# Side-chain edits in an antibody Fv modelled against a DUF6306 protein

## The starting design

The starting design was an antibody Fv, with a heavy chain (HC) and a light chain (LC), modelled against a bacterial DUF6306 domain-containing protein. All structures and changes in binding described here were computed, not measured.

Target sequence: MIRMSDENVARLNELLMAERAGVEVGAALKKNVPKGFFRNHLTKIEADEAVSCAVLERGVRALGGVPVAGQNDFAEKVMALPTLVERLDLLARGQAWVVKRIDVLLAEPLAEETMSELQEMRKEHVENIDWCNEQVAELRAEG

Starting design: VH: QVQLVQSGAEVKKPGASVKVSCKASGYTFTHRNIVWVRQAPGQGLEWMGDLDPYEGEKFYSENFKGRVTMTRDTSTSTVYMELSSLRSEDTAVYYCARLPYDMAAFDHWGQGTLVTVSS VL: DIQMTQSPSSLSASVGDRVTITCQASQDIDYKLSWYQQKPGKAPKLLIYYADNLHDGVPSRFSGSGSGQDYTLTISSLQPEDFATYYCLQIDDDADTFGQGTKLEIK

Computed backbone of the complex, before any changes:
């Protein structure tokens, strides 16, 4: 029998592995982009994903769980794509996947601080999705 | 069709300034850095700096010791490079070029602008 | 700043020859190297980006290779239109640096 707190620990840990992969994606993408506006926003995405990792670790501990080690295979999948356009598109879809899981967690009886931090995390993800989609559209228009 | 079209040749005296324009077309102007590169007669290529036209951020080569100023006009899709306190060794062809986000390379170049500095 | 040492500075070759030109960086540049062809009175033209990616419209006889500090441009079978000066470029946050060029002349 699985308790609701055990299920929510598993949900938070799943997101933690995904957000660690997201940090790696942000770092890898910005490394080859010239200094300026575009790189500044990739740096923001990397930083937001790192903050999300801390939020999720705190959330797991608040439920009495143990934060999982490691990351999922998302970074490998993104960086295997040949173009920046395809990489950004998949990054946006990965962030959308996270938003859907945050919405599931926001319907759960989590600690008040965890709920507040997840709401801010959700907002940051939506902002970053919108930015990625705008860049994908602009890059595709150029060919 | 990406194009970078530069202003015409200039003849200047030592101590003067020169302002070279680079008009971009065929792509979203604000989404790519424009770089400036010069080539003195019989010499290699020398990077001078970048401009990110989105908000006008600039990144200058240390070699020009604050003598270079880059600006842009988003309404005309034009970047400007101004080199002040000209010396005879500044005689060169000045190129603008485009730096895409994903290539680590200058993929399109202007035709070049000859600046001659002589007494 | 990263220094780029290009070799040779000049080269004489015949149509049909295989030609190699090398660039050595003073530190690891992580594939952020490009190759350009320049003919007299013309702007440089991009050939290769990210060390080994052929730019659109560039003939397949051109290829790039290398990693770390050492990079090579190869022309597999030299054509009359390939006689030009060739430059490598590295891009870095502090400065972009060209090699000094290799003049490829007809023998």
């Amino acid at each position: 029998m699985i308790r609701m707190s055990d299920e929510n620990v598993a949900r938070l840990n799943e997101l933690l592995m995904a957000e660690r992969a997201g940090v790696e994606v942000g770092a890898a993408l910005k490394k080859n982009v010239p200094k300026g506006f575009f790189r500044n926003h990739l740096t923001k995405i990397e930083a937001d994903e790192a903050v999300s990792c801390a939020v999720l670790e705190r959330g797991v501990r608040a439920l009495g769980g143990v934060p999982v080690a490691g990351q999922n295979d998302f970074a490998e999948k993104v960086m295997a794509l040949p173009t920046l356009v395809e990489r950004l598109d998949l990054l946006a879809r990965g962030q959308a996947w996270v938003v859907k899981r945050i919405d599931v967690l926001l319907a759960e009886p989590l600690a008040e601080e965890t709920m507040s931090e997840l709401q801010e995390m959700r907002k940051e993800h939506v902002e970053n999705i919108d930015w990625c989609n705008e860049q994908v559209a602009e890059l595709r228009a150029e060919g | 069709q990406v194009q970078l079209v530069q202003s015409g040749a200039e003849v200047k005296k030592p101590g003067a300034s020169v302002k070279v324009s680079c008009k971009a077309s065929g792509y979203t102007f604000t989404h790519r850095n424009i770089v400036w590169v010069r080539q003195a007669p019989g010499q290699g290529l020398e990077w001078m700096g970048d401009l990110d036209p989105y908000e006008g951020e600039k990144f200058y080569s240390e070699n020009f010791k604050g003598r270079v100023t880059m600006t842009r006009d988003t309404s005309t899709s034009t970047v400007y490079m101004e080199l002040s306190s000209l010396r005879s060794e500044d005689t060169a062809v000045y190129y603008c070029a485009r730096l895409p986000y994903d290539m680590a390379a200058f993929d399109h170049w202007g035709q070049g602008t000859l600046v001659t500095v002589s007494s | 700043d990263i220094q780029m040492t290009q070799s040779p500075s000049s080269l004489s070759a015949s149509v049909g020859d295989r030609v190699t030109i090398t660039c050595q960086a003073s530190q690891d540049i992580d594939y952020k190297l490009s190759w350009y062809q320049q003919k007299p009175g013309k702007a440089p033209k991009l050939l290769i980006y990210y060390a080994d990616n052929l730019h659109d419209g560039v003939p397949s006889r051109f290829s790039g290779s290398g990693s770390g500090q050492d990079y090579t441009l190869t022309i597999s079978s030299l054509q009359p239109e390939d006689f030009a000066t060739y430059y490598c470029l590295q891009i870095d946050d502090d400065a972009d640096t060209f090699g000094q060029g290799t003049k490829l002349e007809i023998k």

Numbering is sequential along each chain. Binder residues carry HC or LC, and all others belong to the target.

The Fv sat over the target loop from V33 to G36 and the neighbouring helices. HC L99 lay against P34, HC Y54 against F37, HC Y101 against F38 and HC D102 against L84. HC N33, HC D52, LC K32 and LC Y50 made hydrogen bonds to the target backbone. Salt bridges joined HC R32 and HC R98 to E142, LC D30 to K31, and LC D93 to R39.

Each trial was built on, and compared with, the best design so far, called the reference.

## CDR-H2 and CDR-H3 around target K35 to F38

In trial 1, HC Y54L with HC D102I gave a far weaker predicted binder than the reference. The original side chains had rested on target F37 and L84, respectively. Although hydrophobic replacements might seem suited to such partners, the variant could not be placed reliably, so the contacts offered no explanation.

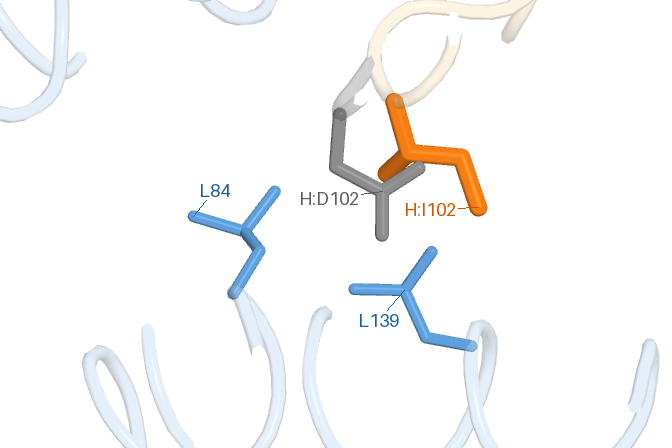
HC D102I is shown near target L84 and L139, with the old side chain gray, the new one orange and target residues blue. The close-ups each come from a single predicted structure, whose polar contacts are dashed; the text counts only contacts that most of the models share.

In trial 2, HC Y54T was predicted to leave binding about as it was, and the reference stayed. Threonine met target F37 just as tyrosine had, suggesting that this contact did not require an aromatic ring.

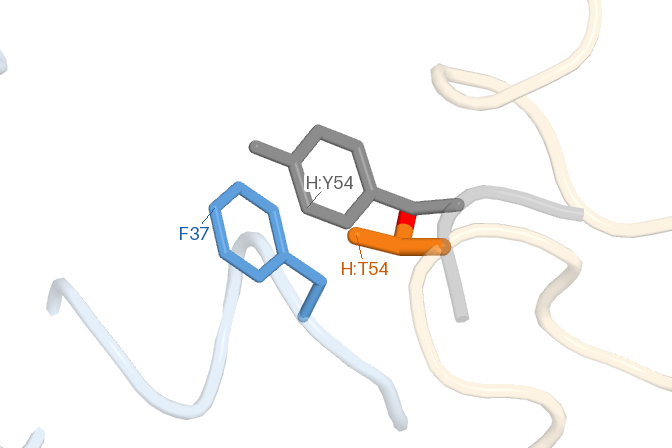
HC Y54T is shown beside target F37.

For HC F59Y, in trial 3, predicted affinity was essentially flat, and the edit was not kept. Both rings lay against target K35. An aromatic face can cover the aliphatic part of a lysine, and the added hydroxyl apparently contributed little.

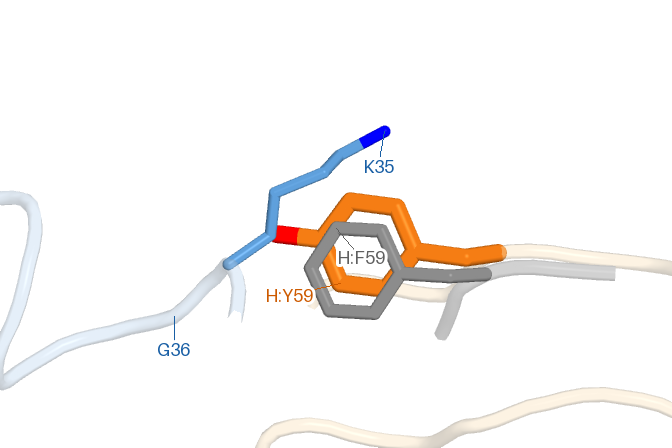
HC F59Y is shown with target K35 and G36.

With HC Y101F and LC D93T in trial 4, binding was expected to decrease. HC F101 kept target F38 and also reached L139. LC T93, however, had no persistent contact, whereas the aspartate had bonded to K35 through its backbone and paired with R39. HC Y27 also left E142, and HC H31 left E138. The decline could not be assigned to either edit alone.

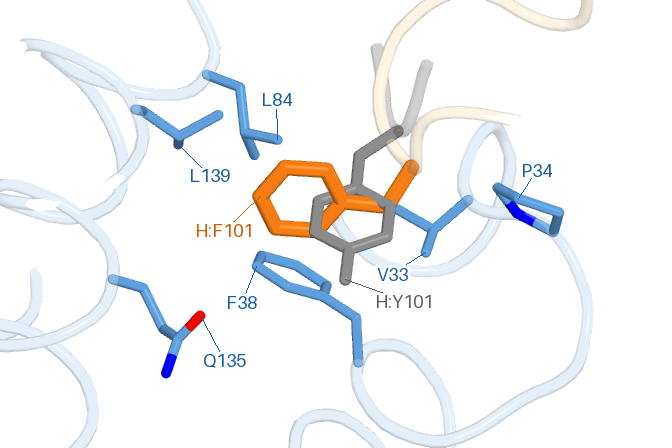
HC Y101F is shown among target V33, P34, F38, L84, Q135 and L139.

## CDR-H1 and the other loops facing the target helices

In trial 5, HC H31L produced a far stronger predicted binder and became the reference. Histidine had lain against target E138, whereas leucine settled against F37, F38 and L139. HC E55 also gained contact with F37 and hydrogen bonds to N40 and H41, while HC Y27, HC D102 and LC D93 each lost a packing contact. The likely explanation was that leucine covered a hydrophobic patch that the more polar histidine had left unused.

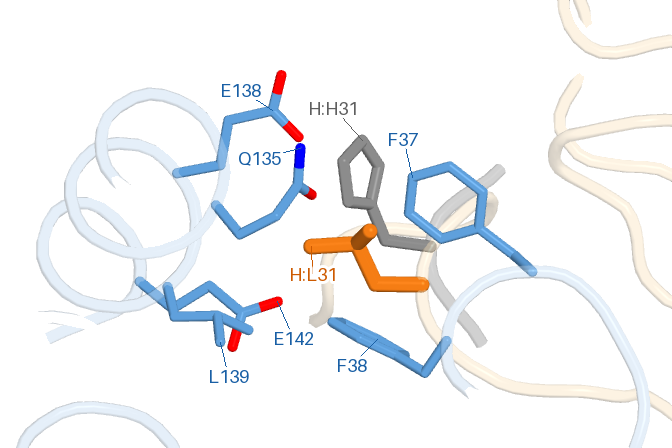
HC H31L is shown with target F37, F38, Q135, E138, L139 and E142.

In trial 6, HC F59N and HC Y101M together were predicted to weaken binding greatly. HC F59 had covered target K35 and G36, but the small, polar asparagine held neither. In this reference HC Y101 spanned F38, L84 and L139, of which methionine retained only F38. HC L31 also lost F38. Reduced nonpolar coverage was a plausible cause, though the edits were not separated.

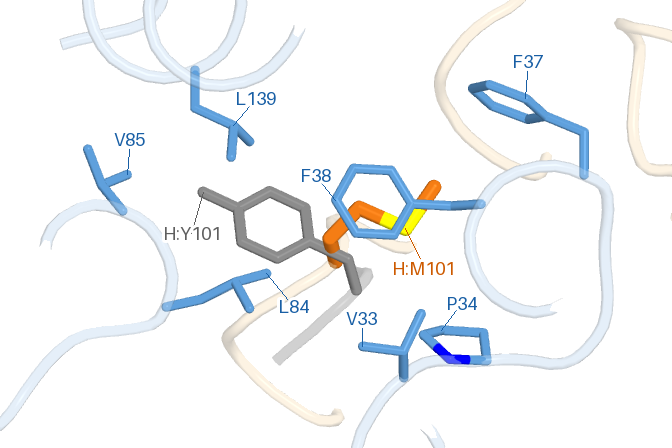
HC Y101M is shown among target V33, P34, F37, F38, L84, V85 and L139.

Trial 7 combined HC L31I, HC Y101L and LC D92G, and predicted affinity went down. HC I31 lay against target E142 instead of the hydrophobic patch, perhaps because isoleucine branches closer to the backbone than leucine. HC L101 kept the tyrosine's partners and added P34. LC G92 only grazed K35, to which the aspartate's backbone had been hydrogen bonded. LC D96 gained a salt bridge to K35, but HC E55 lost its bonds to N40 and H41, and LC D93 its bond to K35.

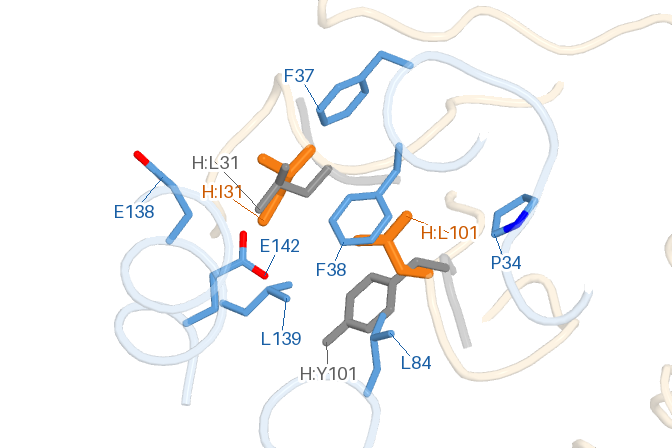
HC Y101L and HC L31I are shown with target P34, F37, F38, L84, E138, L139 and E142.

Once HC T28Y, HC Y54W and LC K32Y were introduced in trial 8, binding was expected to fall sharply. The original residues had provided hydrogen bonds to target E142, packing against F37 and a hydrogen bond to the K31 backbone, respectively. Three larger aromatic side chains may have crowded the interface, but no dependable pose emerged to support that idea.

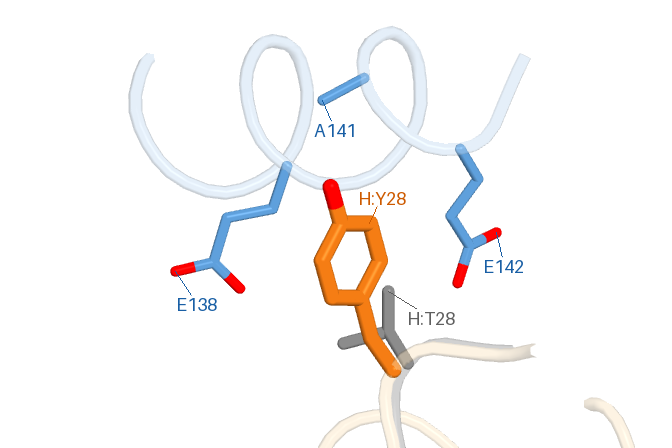
HC T28Y is shown near target E138, A141 and E142, with the variant laid onto the earlier design's pose.

## CDR-H3 and its neighbours at the target loop

In trial 9, HC F59A with HC L99Y gave a far weaker predicted binder. Alanine removed the ring that had covered target K35 and G36, while tyrosine added bulk where leucine had met P34. Either change could have disturbed the fit around the loop, but the variant's position was too uncertain to tell.

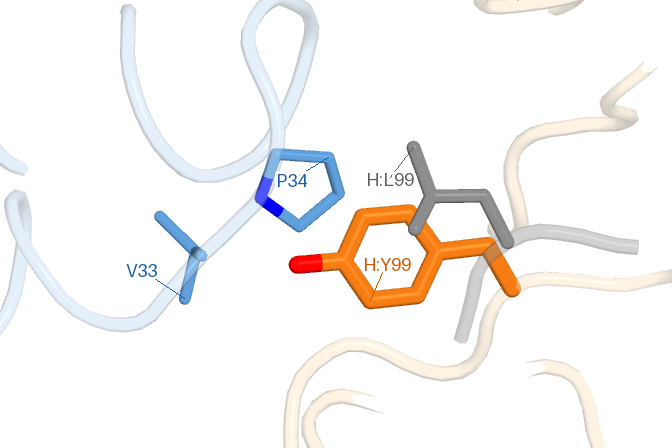
HC L99Y is shown near target V33 and P34.

In trial 10, HC Y101V and HC A104M were predicted to strengthen binding, and both entered the reference. Valine kept only target F38 of the tyrosine's three partners. Methionine lay along N32, V33 and P34, where alanine had made no lasting contact. HC T28 and HC L31 shifted toward E138, the latter losing F38, and HC R98 paired with E142. The long, flexible methionine may have filled unused space, possibly helped by its smaller neighbour, but neither edit was tested alone.

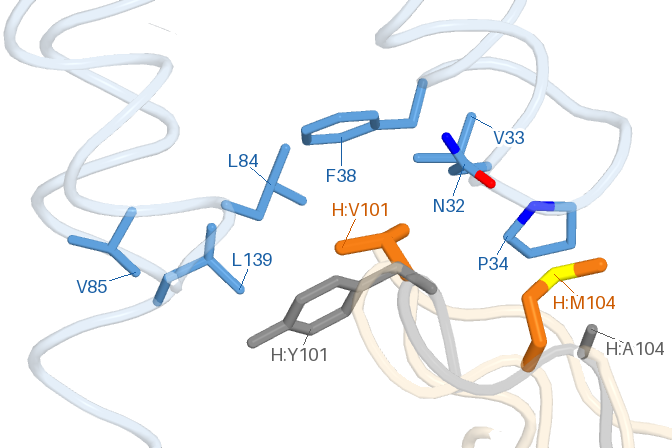
HC Y101V and HC A104M are shown with target N32, V33, P34, F38, L84, V85 and L139.

## CDR-L3 and the polar edges of the site

For LC D93Y, in trial 11, predicted affinity dropped. Tyrosine rested against target R39 but gave up the aspartate's salt bridge to it and the contacts with K35. LC K32 also lost N32, although HC V101 gained P34 and L84. A large ring appeared to suit this basic edge less well than the compact acid.

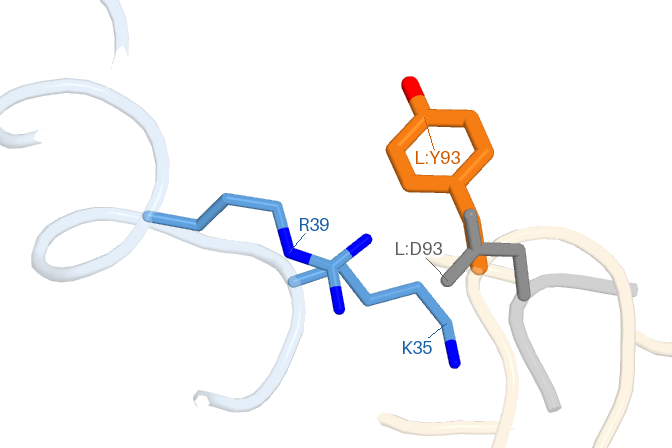
LC D93Y is shown beside target K35 and R39.

With HC R32L, HC Y54S and LC D93L in trial 12, binding was expected to decline. HC L32 lost the arginine's salt bridge to target E142, HC S54 scarcely reached F37, and LC L93 only brushed K35 and R39. HC T28 and HC L31 moved from E138 to E142, and the latter lost F37. All three edited positions thus lost contact, and their shares in the decline were unresolved.

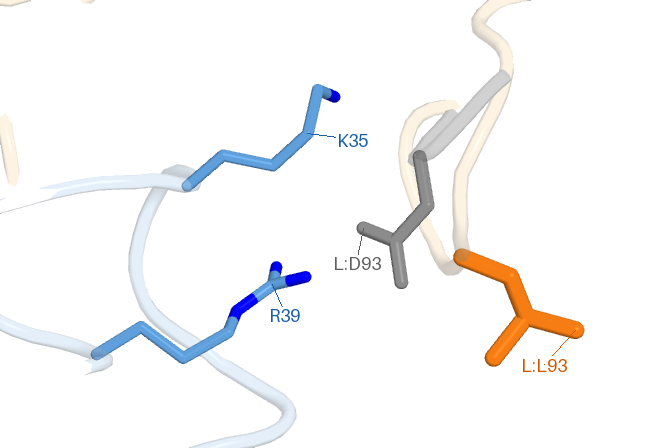
LC D93L is shown beside target K35 and R39.

In trial 13, HC R32H, HC Y54K and LC D92S yielded a stronger predicted binder, which became the reference. Histidine replaced the salt bridge to target E142 with a hydrogen bond and packing. Lysine kept the contact with F37, presumably through its aliphatic stem. LC S92 lightly touched K35, where the aspartate had no stable contact in the outgoing reference. HC L31 traded F37 for F38 and L139, HC T28 switched from E138 to E142, and HC R98 lost its salt bridge. Better seating of CDR-H1 may have mattered more than charge pairing, though no single edit could be credited.

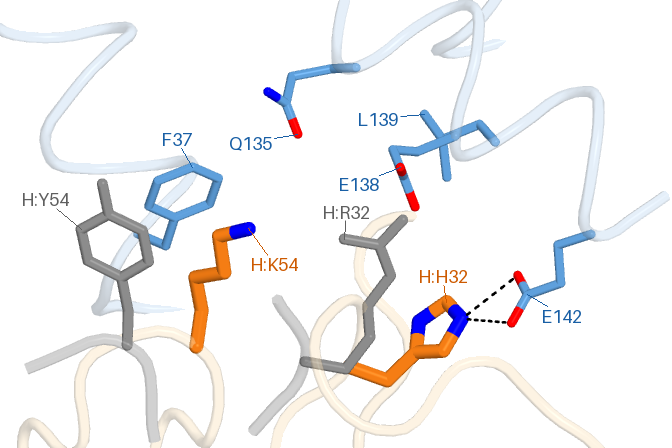
HC R32H and HC Y54K are shown with target F37, Q135, E138, L139 and E142.

In trial 14, HC P100Y left predicted binding about unchanged and was not kept. Proline had only skimmed target P34, and tyrosine only skimmed E142, suggesting a peripheral position. HC V101 gained P34 and HC D102 bonded to the L84 backbone, without evident benefit.

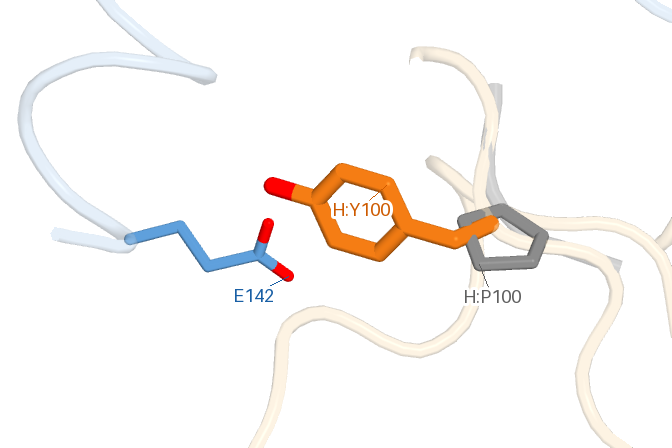
HC P100Y is shown near target E142.

For LC D93G, in trial 15, predicted affinity stayed about level, and the reference was retained. Glycine lost both the backbone hydrogen bond to target K35 and the salt bridge to R39, while HC T28 gained packing against E142. Those two bonds therefore seemed dispensable in this design, and the cost of tyrosine in trial 11 may have come from its bulk more than from the missing charge.

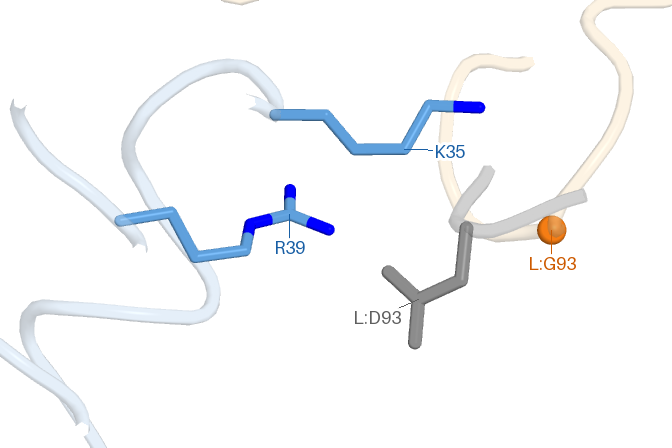
LC D93G is shown beside target K35 and R39.

## The resulting interface

The best design was that of trial 13, carrying HC H31L, HC R32H, HC Y54K, HC Y101V, HC A104M and LC D92S. Its interface was confidently modelled, and its predicted binding was far stronger than at the start.

Final design: VH: QVQLVQSGAEVKKPGASVKVSCKASGYTFTLHNIVWVRQAPGQGLEWMGDLDPKEGEKFYSENFKGRVTMTRDTSTSTVYMELSSLRSEDTAVYYCARLPVDMMAFDHWGQGTLVTVSS VL: DIQMTQSPSSLSASVGDRVTITCQASQDIDYKLSWYQQKPGKAPKLLIYYADNLHDGVPSRFSGSGSGQDYTLTISSLQPEDFATYYCLQISDDADTFGQGTKLEIK

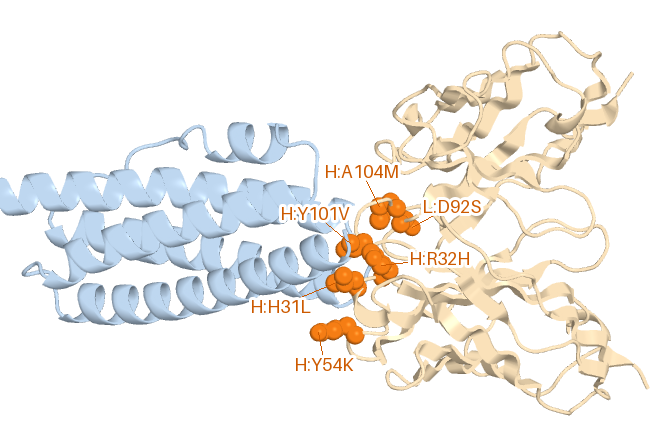
The whole final complex is shown with the target pale blue, the binder pale orange and the side chains that differ from the start as orange spheres.

The predictions favored nonpolar coverage of the target patch formed by F37, F38 and L139. Leucine at HC 31 gave the only gain traced to a single edit. They also favored HC M104 along target N32 to P34, paired with the compact HC V101 against V33, F38 and L84. HC L99 and an aromatic ring at HC 59 covered the rest of the loop, while HC N33, HC D52 and LC Y50 held the target backbone through hydrogen bonds.

At the edges, the favored design met target E142 with hydrogen bonds from HC T28 and HC H32, and not every salt bridge appeared necessary. HC 54 accepted tyrosine, threonine or lysine against F37, and LC 93 accepted aspartate or glycine.

The predictions argued most directly against tyrosine at LC 93. With less certainty, because the edits came in groups, they disfavored removing the ring at HC 59, placing isoleucine at HC 31 or leucine at HC 32, combining HC Y54L with HC D102I, and introducing several large aromatic side chains at once.